The target is an acyl-CoA thioesterase from *Ignavibacterium*, and the sequence shown may be one domain of it.

Target sequence: MTRIEINLPEKFIFSIEIPLRISDINYGGHLGNDSVLSIFQEARIKFLNQFGYSEIDIEGSSIIMTDSAIQYKSQGYYGDILLVEITVGDFQKVTCDFYYRAANKTKGNIIAVGKTGIAFFDYKKNKLTSVPDKFVKLIERLKAE

Starting binder, a minibinder of 76 residues: EDFYIATVKTSDGYTINFFIFRDDDDGEWWALILAKPQDSDEVVLRVEVEAERDGDEFIIEFELDGKEREYTLKVN

Co-folded model of the target and the binder:
Amino acid sequence: MTRIEINLPEKFIFSIEIPLRISDINYGGHLGNDSVLSIFQEARIKFLNQFGYSEIDIEGSSIIMTDSAIQYKSQGYYGDILLVEITVGDFQKVTCDFYYRAANKTKGNIIAVGKTGIAFFDYKKNKLTSVPDKFVKLIERLKAE
Amino acid sequence: EDFYIATVKTSDGYTINFFIFRDDDDGEWWALILAKPQDSDEVVLRVEVEAERDGDEFIIEFELDGKEREYTLKVN
């Protein structure tokens, strides 16, 4: 387990409720560490879907994950509903960061925080591509609300 | 050809992947750099830096583990 500190931005721009499934639970009876990354991906997909995007199509480009960091704060259990919040930042030419916070919806305790490095890719040309301008402007607009 | 991949394994225990691309907006060469310890799958550095092209070589400078590094990468 890493001791990486993840400096969350002040404002999240999206939230979703994700009930824990039995497949998320390890033999120890709690949320598995590998399941947290999958839960964050589910939230990311739902966020993108709100704008007609998918992981394979954001203004004609796809995204791939280049790296991840997750800080596990407390346990999750079968039957918990996670409130997962997302924001996006740290835009560069071909990359950005997605930030995540998962809390128990009822109790409010933070279960995990995370960051994924995201690169934009064109599978037809088999190369990295620029972060689409319309995506950057969408994120800026959501943050200004 | 406007996209290249190169890998360097350093004597001080890193694997460094270079994804060299030509930026559509400024027309210049850049590199996305992913570095990890050789004994780990955890990326510890992700940066985008300018790459200087000289013929079939790219010169790329960045900081890793508190040290300035420079690589000349042949891509032919």
């Amino acid at each position: 387990m890493t001791r990486i500190e993840i400096n969350l931005p002040e404002k999240f721009i999206f939230s979703i409720e994700i009930p824990l499934r039995i497949s998320d639970i390890n033999y120890g009876g709690h949320l598995g560490n590998d399941s947290v990354l999958s839960i964050f991906q589910e939230a990311r997909i739902k966020f993108l879907n709100q704008f007609g995007y998918s992981e394979i199509d954001i203004e004609g480009s796809s995204i791939i994950m280049t790296d991840s960091a997750i800080q596990y704060k407390s346990q999750g259990y079968y039957g918990d509903i996670l409130l997962v919040e997302i924001t996006v930042g740290d835009f560069q030419k071909v990359t950005c960061d997605f930030y995540y916070r998962a809390a128990n919806k009822t109790k409010g305790n933070i279960i995990a925080v995370g960051k994924t490095g995201i690169a934009f890719f064109d599978y037809k040309k088999n190369k990295l591509t620029s972060v689409p301008d319309k995506f950057v402007k969408l994120i800026e607009r959501l943050k200004a609300e | 050809e406007d996209f290249y991949i190169a890998t360097v394994k350093t004597s001080d225990g890193y694997t460094i992947n270079f994804f060299i691309f030509r930026d559509d907006d400024d027309g210049e060469w850049w590199a996305l750099i992913l570095a990890k310890p050789q004994d780990s799958d955890e990326v510890v550095l992700r940066v985008e830096v300018e790459a200087e092209r000289d013929g079939d070589e790219f010169i790329i400078e960045f900081e890793l583990d508190g040290k300035e590094r420079e690589y000349t990468l042949k891509v032919n």

Every structure described here, and every gain, loss or neutral result, was computed and not measured.

Round one combined the replacements D2T, F21V, R46P and E48Y. With all four installed, the binder was predicted to prove far inferior to the baseline, the starting design, which therefore stood. In that baseline, D2 paired with target K127, and F21 lay against K93, V94 and L128. R46, on strand 4, bridged target D67 and D97, while the side chain of E48 bonded to the backbone of K93, V94 and T95. The variant's interface could not be placed with confidence. Proline and tyrosine carry no charge to replace those of R46 and E48, which probably contributed.

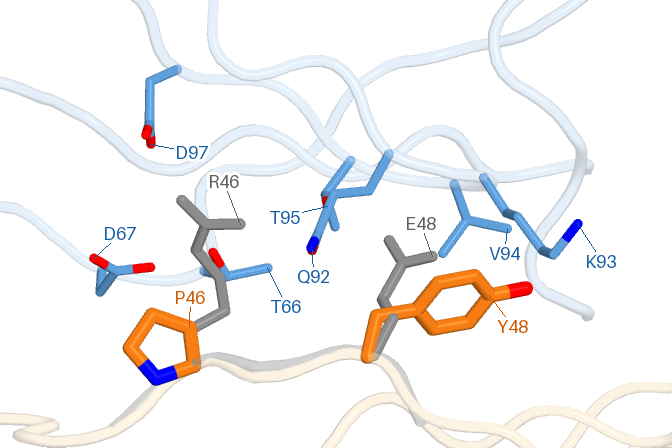
Close-up of E48Y and R46P, laid onto the earlier design's pose, with the old side chains in gray, the new ones in orange and target residues, including D67, K93, T95 and D97, in blue. Throughout, dashed lines are the polar contacts of just the one model drawn; the text follows the consensus of the predictions, so the two can differ.

Round two brought in D2N, D23M and D26P. With these introduced, the predicted verdict for binding was impairment, and the baseline was kept. D23, on strand 2, and D26, in the loop after it, had both formed salt bridges with target K93. M23 still touched K93 but without a charge, P26 found no lasting partner, and N2 kept only a faint contact with K127. The likeliest reason is that a lysine was left without its acidic partners.

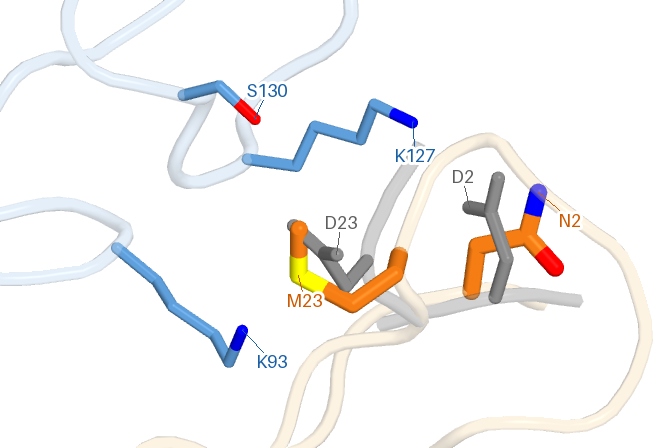
Close-up of D23M and D2N beside target residues K93, K127 and S130.

Round three tested F3G, D24G and L32F. According to the prediction, this variant bound the target much worse than the baseline, which did not change. F3, on strand 1, had covered K127 and L128; L32, on strand 3, had rested on T95 and L128; D24 had only grazed S130. No trustworthy arrangement emerged for the new side chains. Glycine at position 3 removes a whole hydrophobic side chain, a plausible part of the cause, though the three changes cannot be separated.

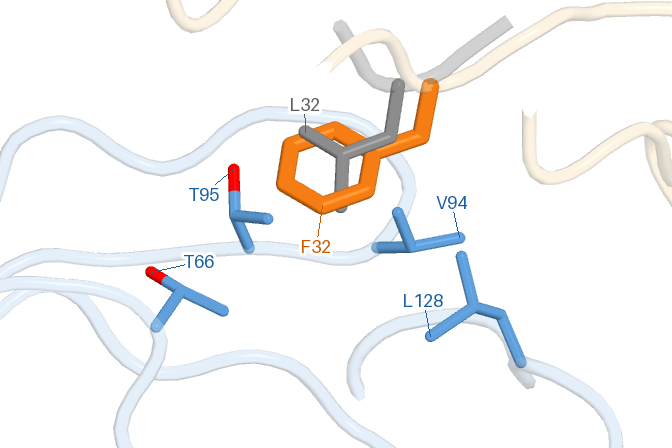
Close-up of L32F near target residues T66, V94, T95 and L128.

Round four paired E42R with V43G. In comparison to the baseline, the binder carrying them showed a predicted loss of affinity for the target, so neither was carried forward. Both residues sit in the loop leading into strand 4. E42 had no steady contact with the target, and R42 found none either. V43 had lain against D67, whereas G43 made only a slight contact with I4. The lost valine side chain may account for the decline, since it was the only contact of the pair to disappear.

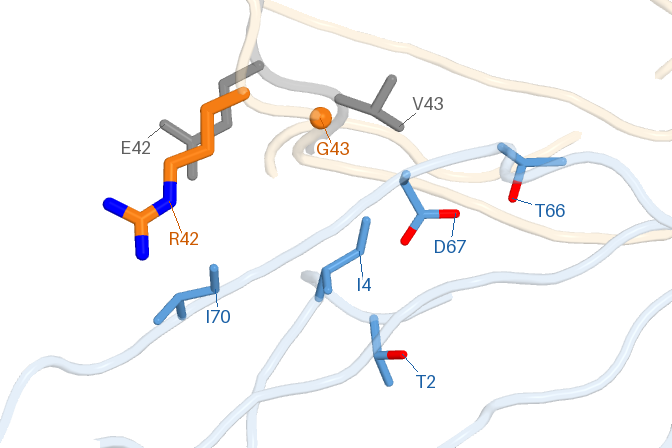
Close-up of V43G and E42R near target residues T2, I4, T66, D67 and I70.

Round five joined W30D and R46S. The predicted effect on affinity was strongly detrimental, and the baseline held. W30, on strand 3, had spread its aromatic ring against K93, and R46 had bridged D67 and D97 while also bonding to T95. No reliable pose was found with D30 and S46. Serine is polar but uncharged, so it cannot pair ionically with two aspartates; that is a reasonable suspect, although the loss of the tryptophan could matter as much.

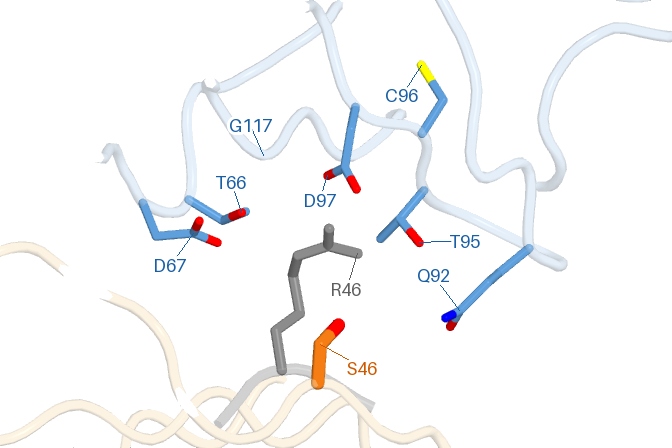
Close-up of R46S among target residues that include D67, T95 and D97.

Round six combined two aromatic replacements, F19W and L32F. Target engagement was predicted to be greatly reduced relative to the baseline, which again stayed in place. The modelled contacts do not show why. W19, on strand 2, still lay against L128 as F19 had, and F32 kept T95 and L128 while adding T66. The backbone of E48 even gained a hydrogen bond to Q92. One possibility is that the added bulk strained the fit, but the listed contacts neither confirm nor exclude it.

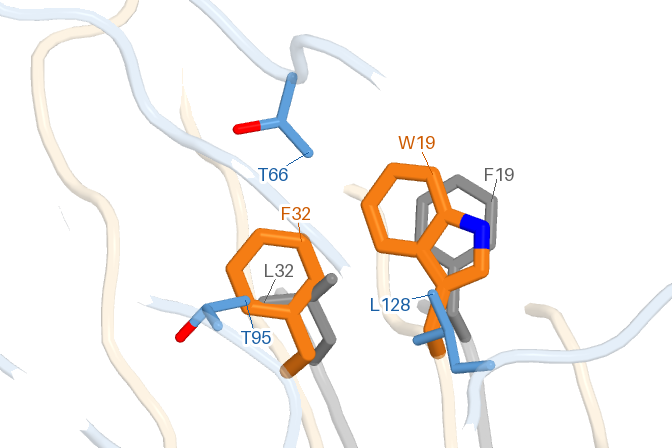
Close-up of L32F and F19W around target residues T66, T95 and L128.

Round seven introduced F3L, V43I and R46P. With them installed, the binder was predicted to prove far inferior, and the baseline remained. Two of the changes were conservative: leucine and isoleucine are hydrophobic, like the phenylalanine that had covered K127 and L128 and the valine that had touched D67. The third replaced a charged side chain with proline. The pose was too uncertain to compare contacts. Losing the positive charge opposite D67 and D97 is the plainest candidate, though not an isolated one.

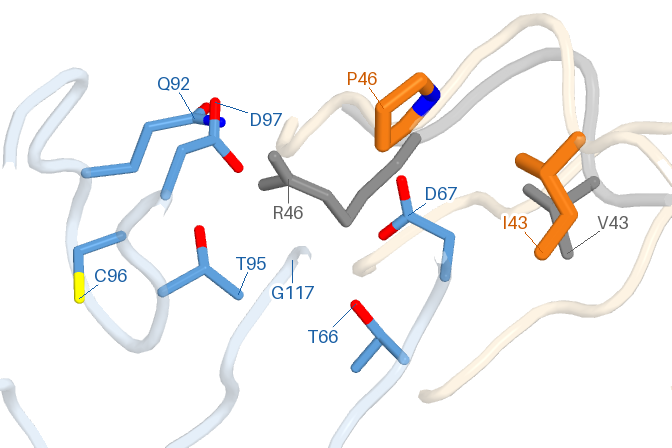
Close-up of R46P and V43I near target residues that include T66, D67 and D97.

Round eight made four replacements, F21I, W30Y, L32W and R46N. Once they were introduced, the predicted verdict was severe impairment, and nothing was carried forward. Three of the positions form the hydrophobic face over K93, V94, T95 and L128; the fourth is the arginine that bridges D67 and D97. The model gave no dependable placement for any of the new side chains. Asparagine is polar but neutral, so the ionic pairing would be lost, while the altered sizes at the other three positions may also have hurt.

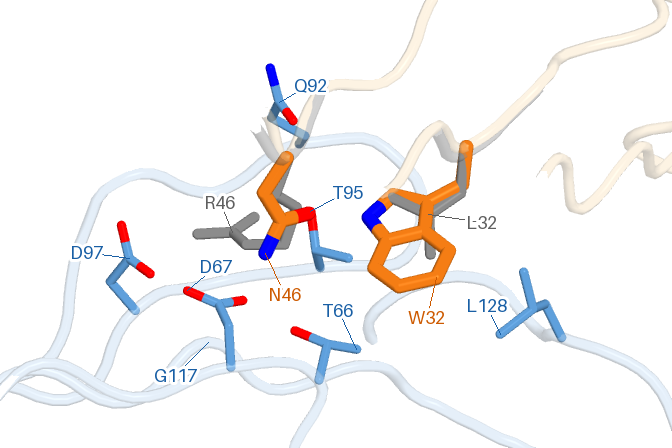
Close-up of R46N and L32W, laid onto the earlier design's pose, with target residues including D67, T95, D97 and L128.

Round nine brought together D23Y, D26E, E42N and E48Q. According to the prediction, the variant bound the target far worse than the baseline, which was retained. D23 and D26 had both paired with K93, and the carboxylate of E48 had bonded to the backbone of K93, V94 and T95. E42 had touched nothing steadily. With the new interface unresolved, only a cautious inference is possible: D23Y and E48Q each removed a negative charge close to K93.

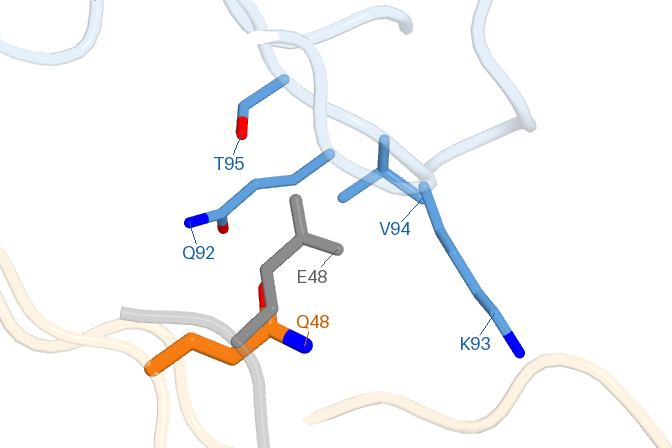
Close-up of E48Q beside target residues Q92, K93, V94 and T95.

Round ten tried F3Y, D23H and L34R. In comparison to the baseline, this binder showed a large predicted loss of affinity for the target, and the baseline stood. Here the contacts could be read. Y3 exchanged its cover of K127 and L128 for a hydrogen bond to N126. H23 still touched K93 and bonded to S130, but the salt bridge was gone. R34 stayed against T66, as L34 had. Elsewhere, D2 lost its bridge to K127, and F21 and E48 drew away from K93. Weaker charge pairing with the lysines is the probable cause.

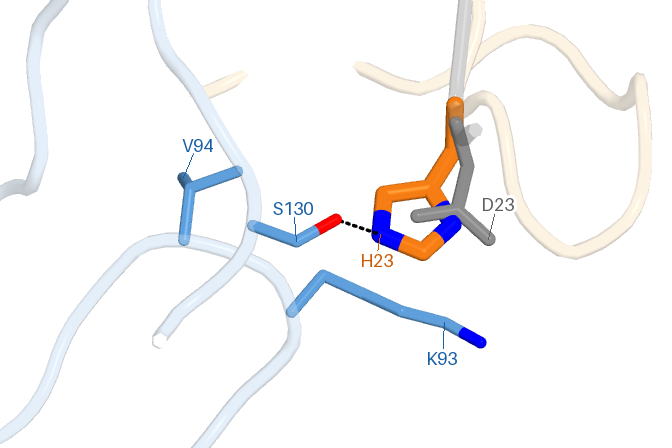
Close-up of D23H near target residues K93, V94 and S130.

Round eleven combined E1K, F3M and L45G. The predicted effect on affinity was beneficial, and all three became part of the new baseline. M3 kept K127 and L128 and reached F121 as well. K1 touched nothing steadily, as E1 had before it, and G45, on strand 4, came only lightly near M1 and I4. Nearby, the backbone of R22 bonded to K127, D23 bonded to S130, and D24 bridged K125, although D2 lost its bridge to K127. Methionine's hydrophobic contact with F121 may have helped, but the three replacements were not tested apart.

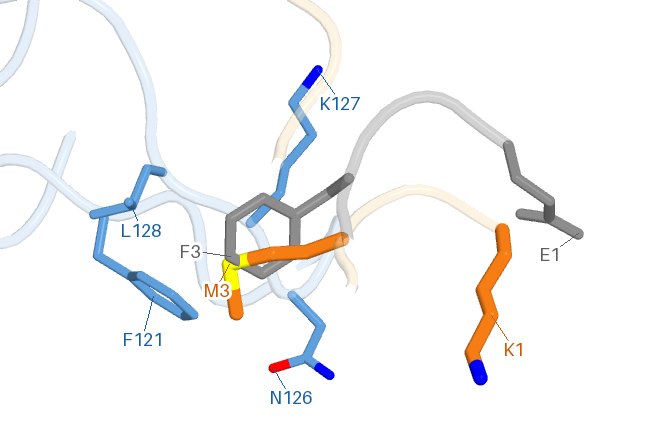
Close-up of F3M and E1K near target residues F121, N126, K127 and L128.

Round twelve tested D23E, V43A and R46M on that new baseline. Target engagement was predicted to fall far below the baseline's, so the three were dropped. D23 had paired with K93 and bonded to S130, V43 had lain on D67, and R46 had bridged D67 and D97. The interface could not be resolved. Glutamate keeps the negative charge, so charge loss cannot be blamed at position 23. Methionine is comparably long but uncharged, which makes the broken pairing at position 46 a likelier factor.

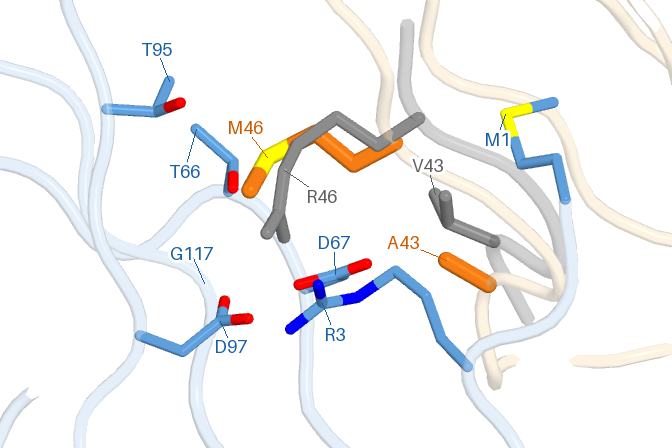
Close-up of R46M and V43A near target residues including M1, D67, T95 and D97.

Round thirteen introduced R22W, V47A, E50P and E63P. With them installed, the binder was predicted to prove superior, and all four joined the baseline. The backbone of residue 22 kept its hydrogen bond to K127 despite the new side chain, and A47 still touched M1. P50 made no steady contact, as before. P63, on strand 6, now shared a backbone-to-backbone hydrogen bond with M1. D25 gained a bond to S130, and I33 and A35 closed in on M1. The fuller contact around M1 may explain the gain, with no single replacement identifiable as its source.

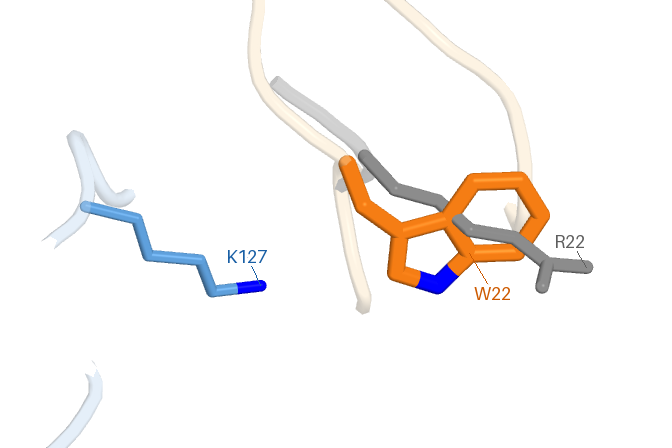
Close-up of R22W beside target residue K127.

Round fourteen paired D25N with R46Q. The predicted verdict was impairment, and the baseline was kept. N25 still bonded to S130, so that contact survived. Q46 bonded to T95 but lost both salt bridges, to D67 and D97, along with a backbone hydrogen bond to T2. I33 and A35 also withdrew from M1, and V43 from I4, while L32 gained V94. Glutamine is polar but neutral, and the missing charge is the most likely reason for the loss.

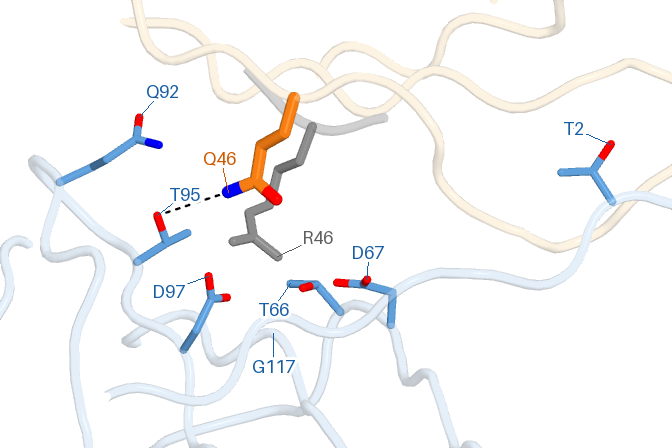
Close-up of R46Q near target residues including T2, D67, T95 and D97.

Round fifteen combined D26T, W30R, V43I and E48P. According to the prediction, this variant bound the target far worse than the baseline, which did not move. Three of the four positions had faced K93: D26 through a salt bridge, W30 through its ring, and E48 through its side chain, which also bonded to the backbone of K93, V94 and T95. No believable pose emerged. The set removed two negative charges and added a positive one near a lysine, an unfavorable electrostatic change that probably weighed on the result.

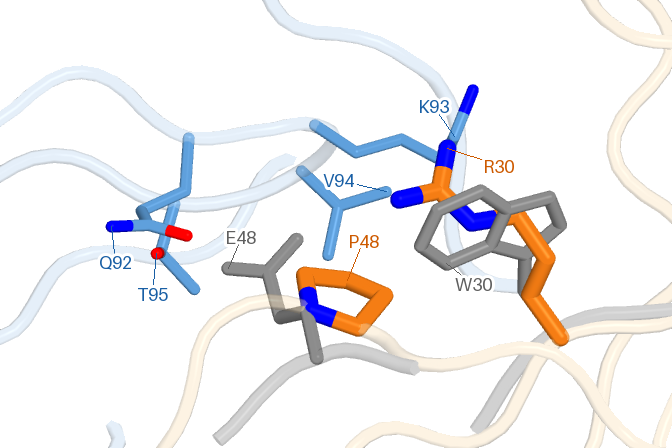
Close-up of E48P and W30R, laid onto the earlier design's pose, with target residues Q92, K93, V94 and T95.

Round sixteen made M3V, F21D, D23E and D65Y. In comparison to the baseline, the binder carrying them showed a large predicted loss of affinity for the target, and the baseline stood. M3 had covered F121, K127 and L128; F21 had covered K93, V94 and L128; D65, in a loop, had paired with target R3. The new contacts could not be assigned reliably. Putting a charged aspartate where a phenylalanine had met V94 and L128 is the clearest chemical mismatch, though not the only change.

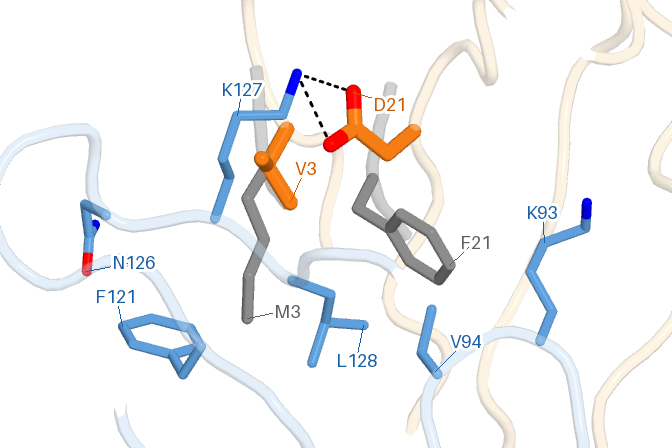
Close-up of F21D and M3V near target residues including K93, V94, F121, K127 and L128.

Round seventeen tried D2R, M3I and R46M. The predicted effect on affinity was strongly detrimental, and none of the three was kept. D2 had rested against K127, M3 had covered F121, K127 and L128, and R46 had bridged D67 and D97. The variant's binding arrangement stayed unclear. Both charge changes run against the target's own: R2 would bring a positive charge toward a lysine, and M46 would leave two aspartates unpaired. Either could have contributed.

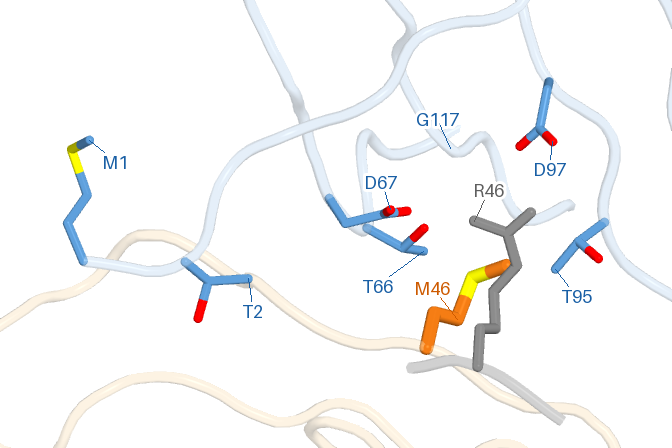
Close-up of R46M near target residues including M1, T2, D67, T95 and D97.

Round eighteen paired D2L with E42I. Target engagement was predicted to be improved relative to the baseline, and both replacements were carried forward. L2, in the loop before strand 1, kept its contact with K127 and extended it to K125, where it may be covering the carbon-rich stems of the two lysines. I42 had no steady contact with the target, like E42 before it. The contacts therefore point toward position 2, but the pair was never split, so the credit remains shared.

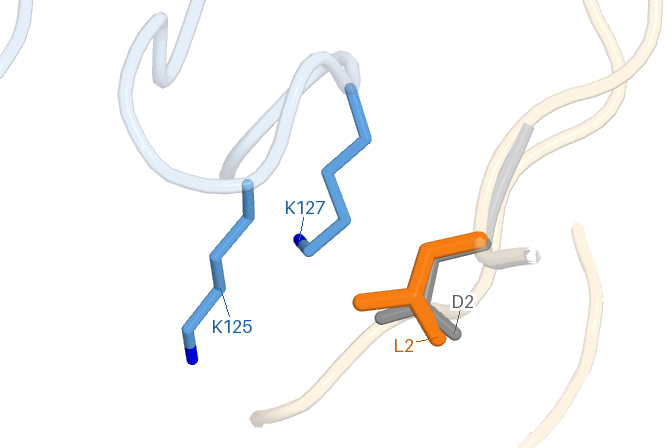
Close-up of D2L against target residues K125 and K127.

Round nineteen tested D24E and D26N. With both installed, the binder was predicted to prove far inferior, and the baseline was unchanged. D24 had bridged both K125 and K127; E24 held only K127. D26 had bridged K93, whereas N26 made just a slight contact there. The backbone bond from W22 to K127 disappeared, as did the bonds from D23 and D25 to S130, and R46 came close to K115, a like charge. Weaker ionic pairing with the lysines is the simplest explanation.

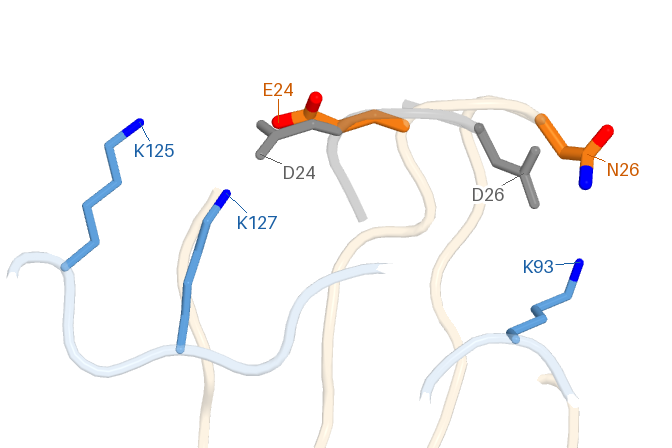
Close-up of D24E and D26N near target residues K93, K125 and K127.

The best design overall was therefore the one that emerged from round eighteen, carrying E1K, D2L, F3M, R22W, E42I, L45G, V47A, E50P and E63P. It was predicted to bind far better than the starting design.

Final binder sequence: KLMYIATVKTSDGYTINFFIFWDDDDGEWWALILAKPQDSDIVVGRAEVPAERDGDEFIIEFPLDGKEREYTLKVN

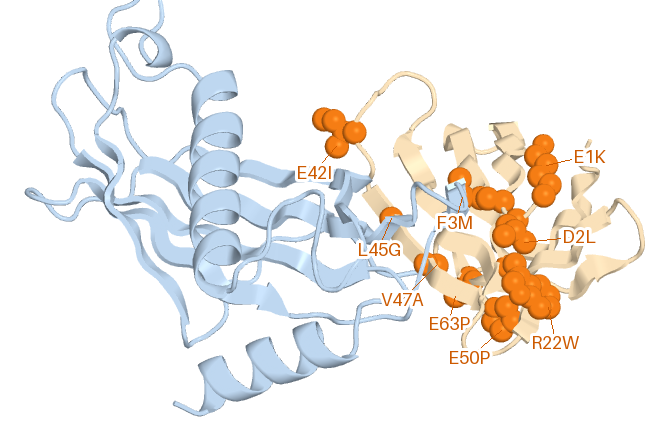
The whole final complex, with the target in pale blue, the binder in pale orange and the side chains that differ from the start shown as orange spheres.

Taken together, the predictions favor a binder that answers this target's charges and covers the hydrophobic surface between them. At position 46 they favor arginine, facing D67 and D97: proline, serine, asparagine, methionine and glutamine all appeared in losing sets. At position 48 they favor glutamate, whose side chain bonds to the backbone of K93, V94 and T95; tyrosine, glutamine and proline all accompanied losses. Aspartates at 23, 24 and 26 suit the lysines K93, K125 and K127. Glutamate fared poorly at each of these positions too, so charge alone may not be enough, although companion changes leave that open.

Between the charges, the predictions favor keeping F21, W30 and L32 over K93, V94, T95 and L128. Larger aromatics at 32 never helped, and F19W with L32F lost even with its contacts intact. V43 is also best left alone, since glycine, alanine and isoleucine all came with losses. Position 3 favored methionine, while glycine, leucine, tyrosine, valine and isoleucine sat in losing sets. Position 2 favored leucine over threonine, asparagine or arginine, so an acid is not essential there.

Positions 1, 42 and 50, which have no steady contact with the target, tolerated change within improving sets, though E42R and E42N also appeared in losing ones. What to avoid is clearer: neutral side chains opposite D67 and D97, added positive charge near the lysines, and charge placed within the hydrophobic patch. Because nearly every round changed several residues at once, these are preferences to test one replacement at a time, not settled rules.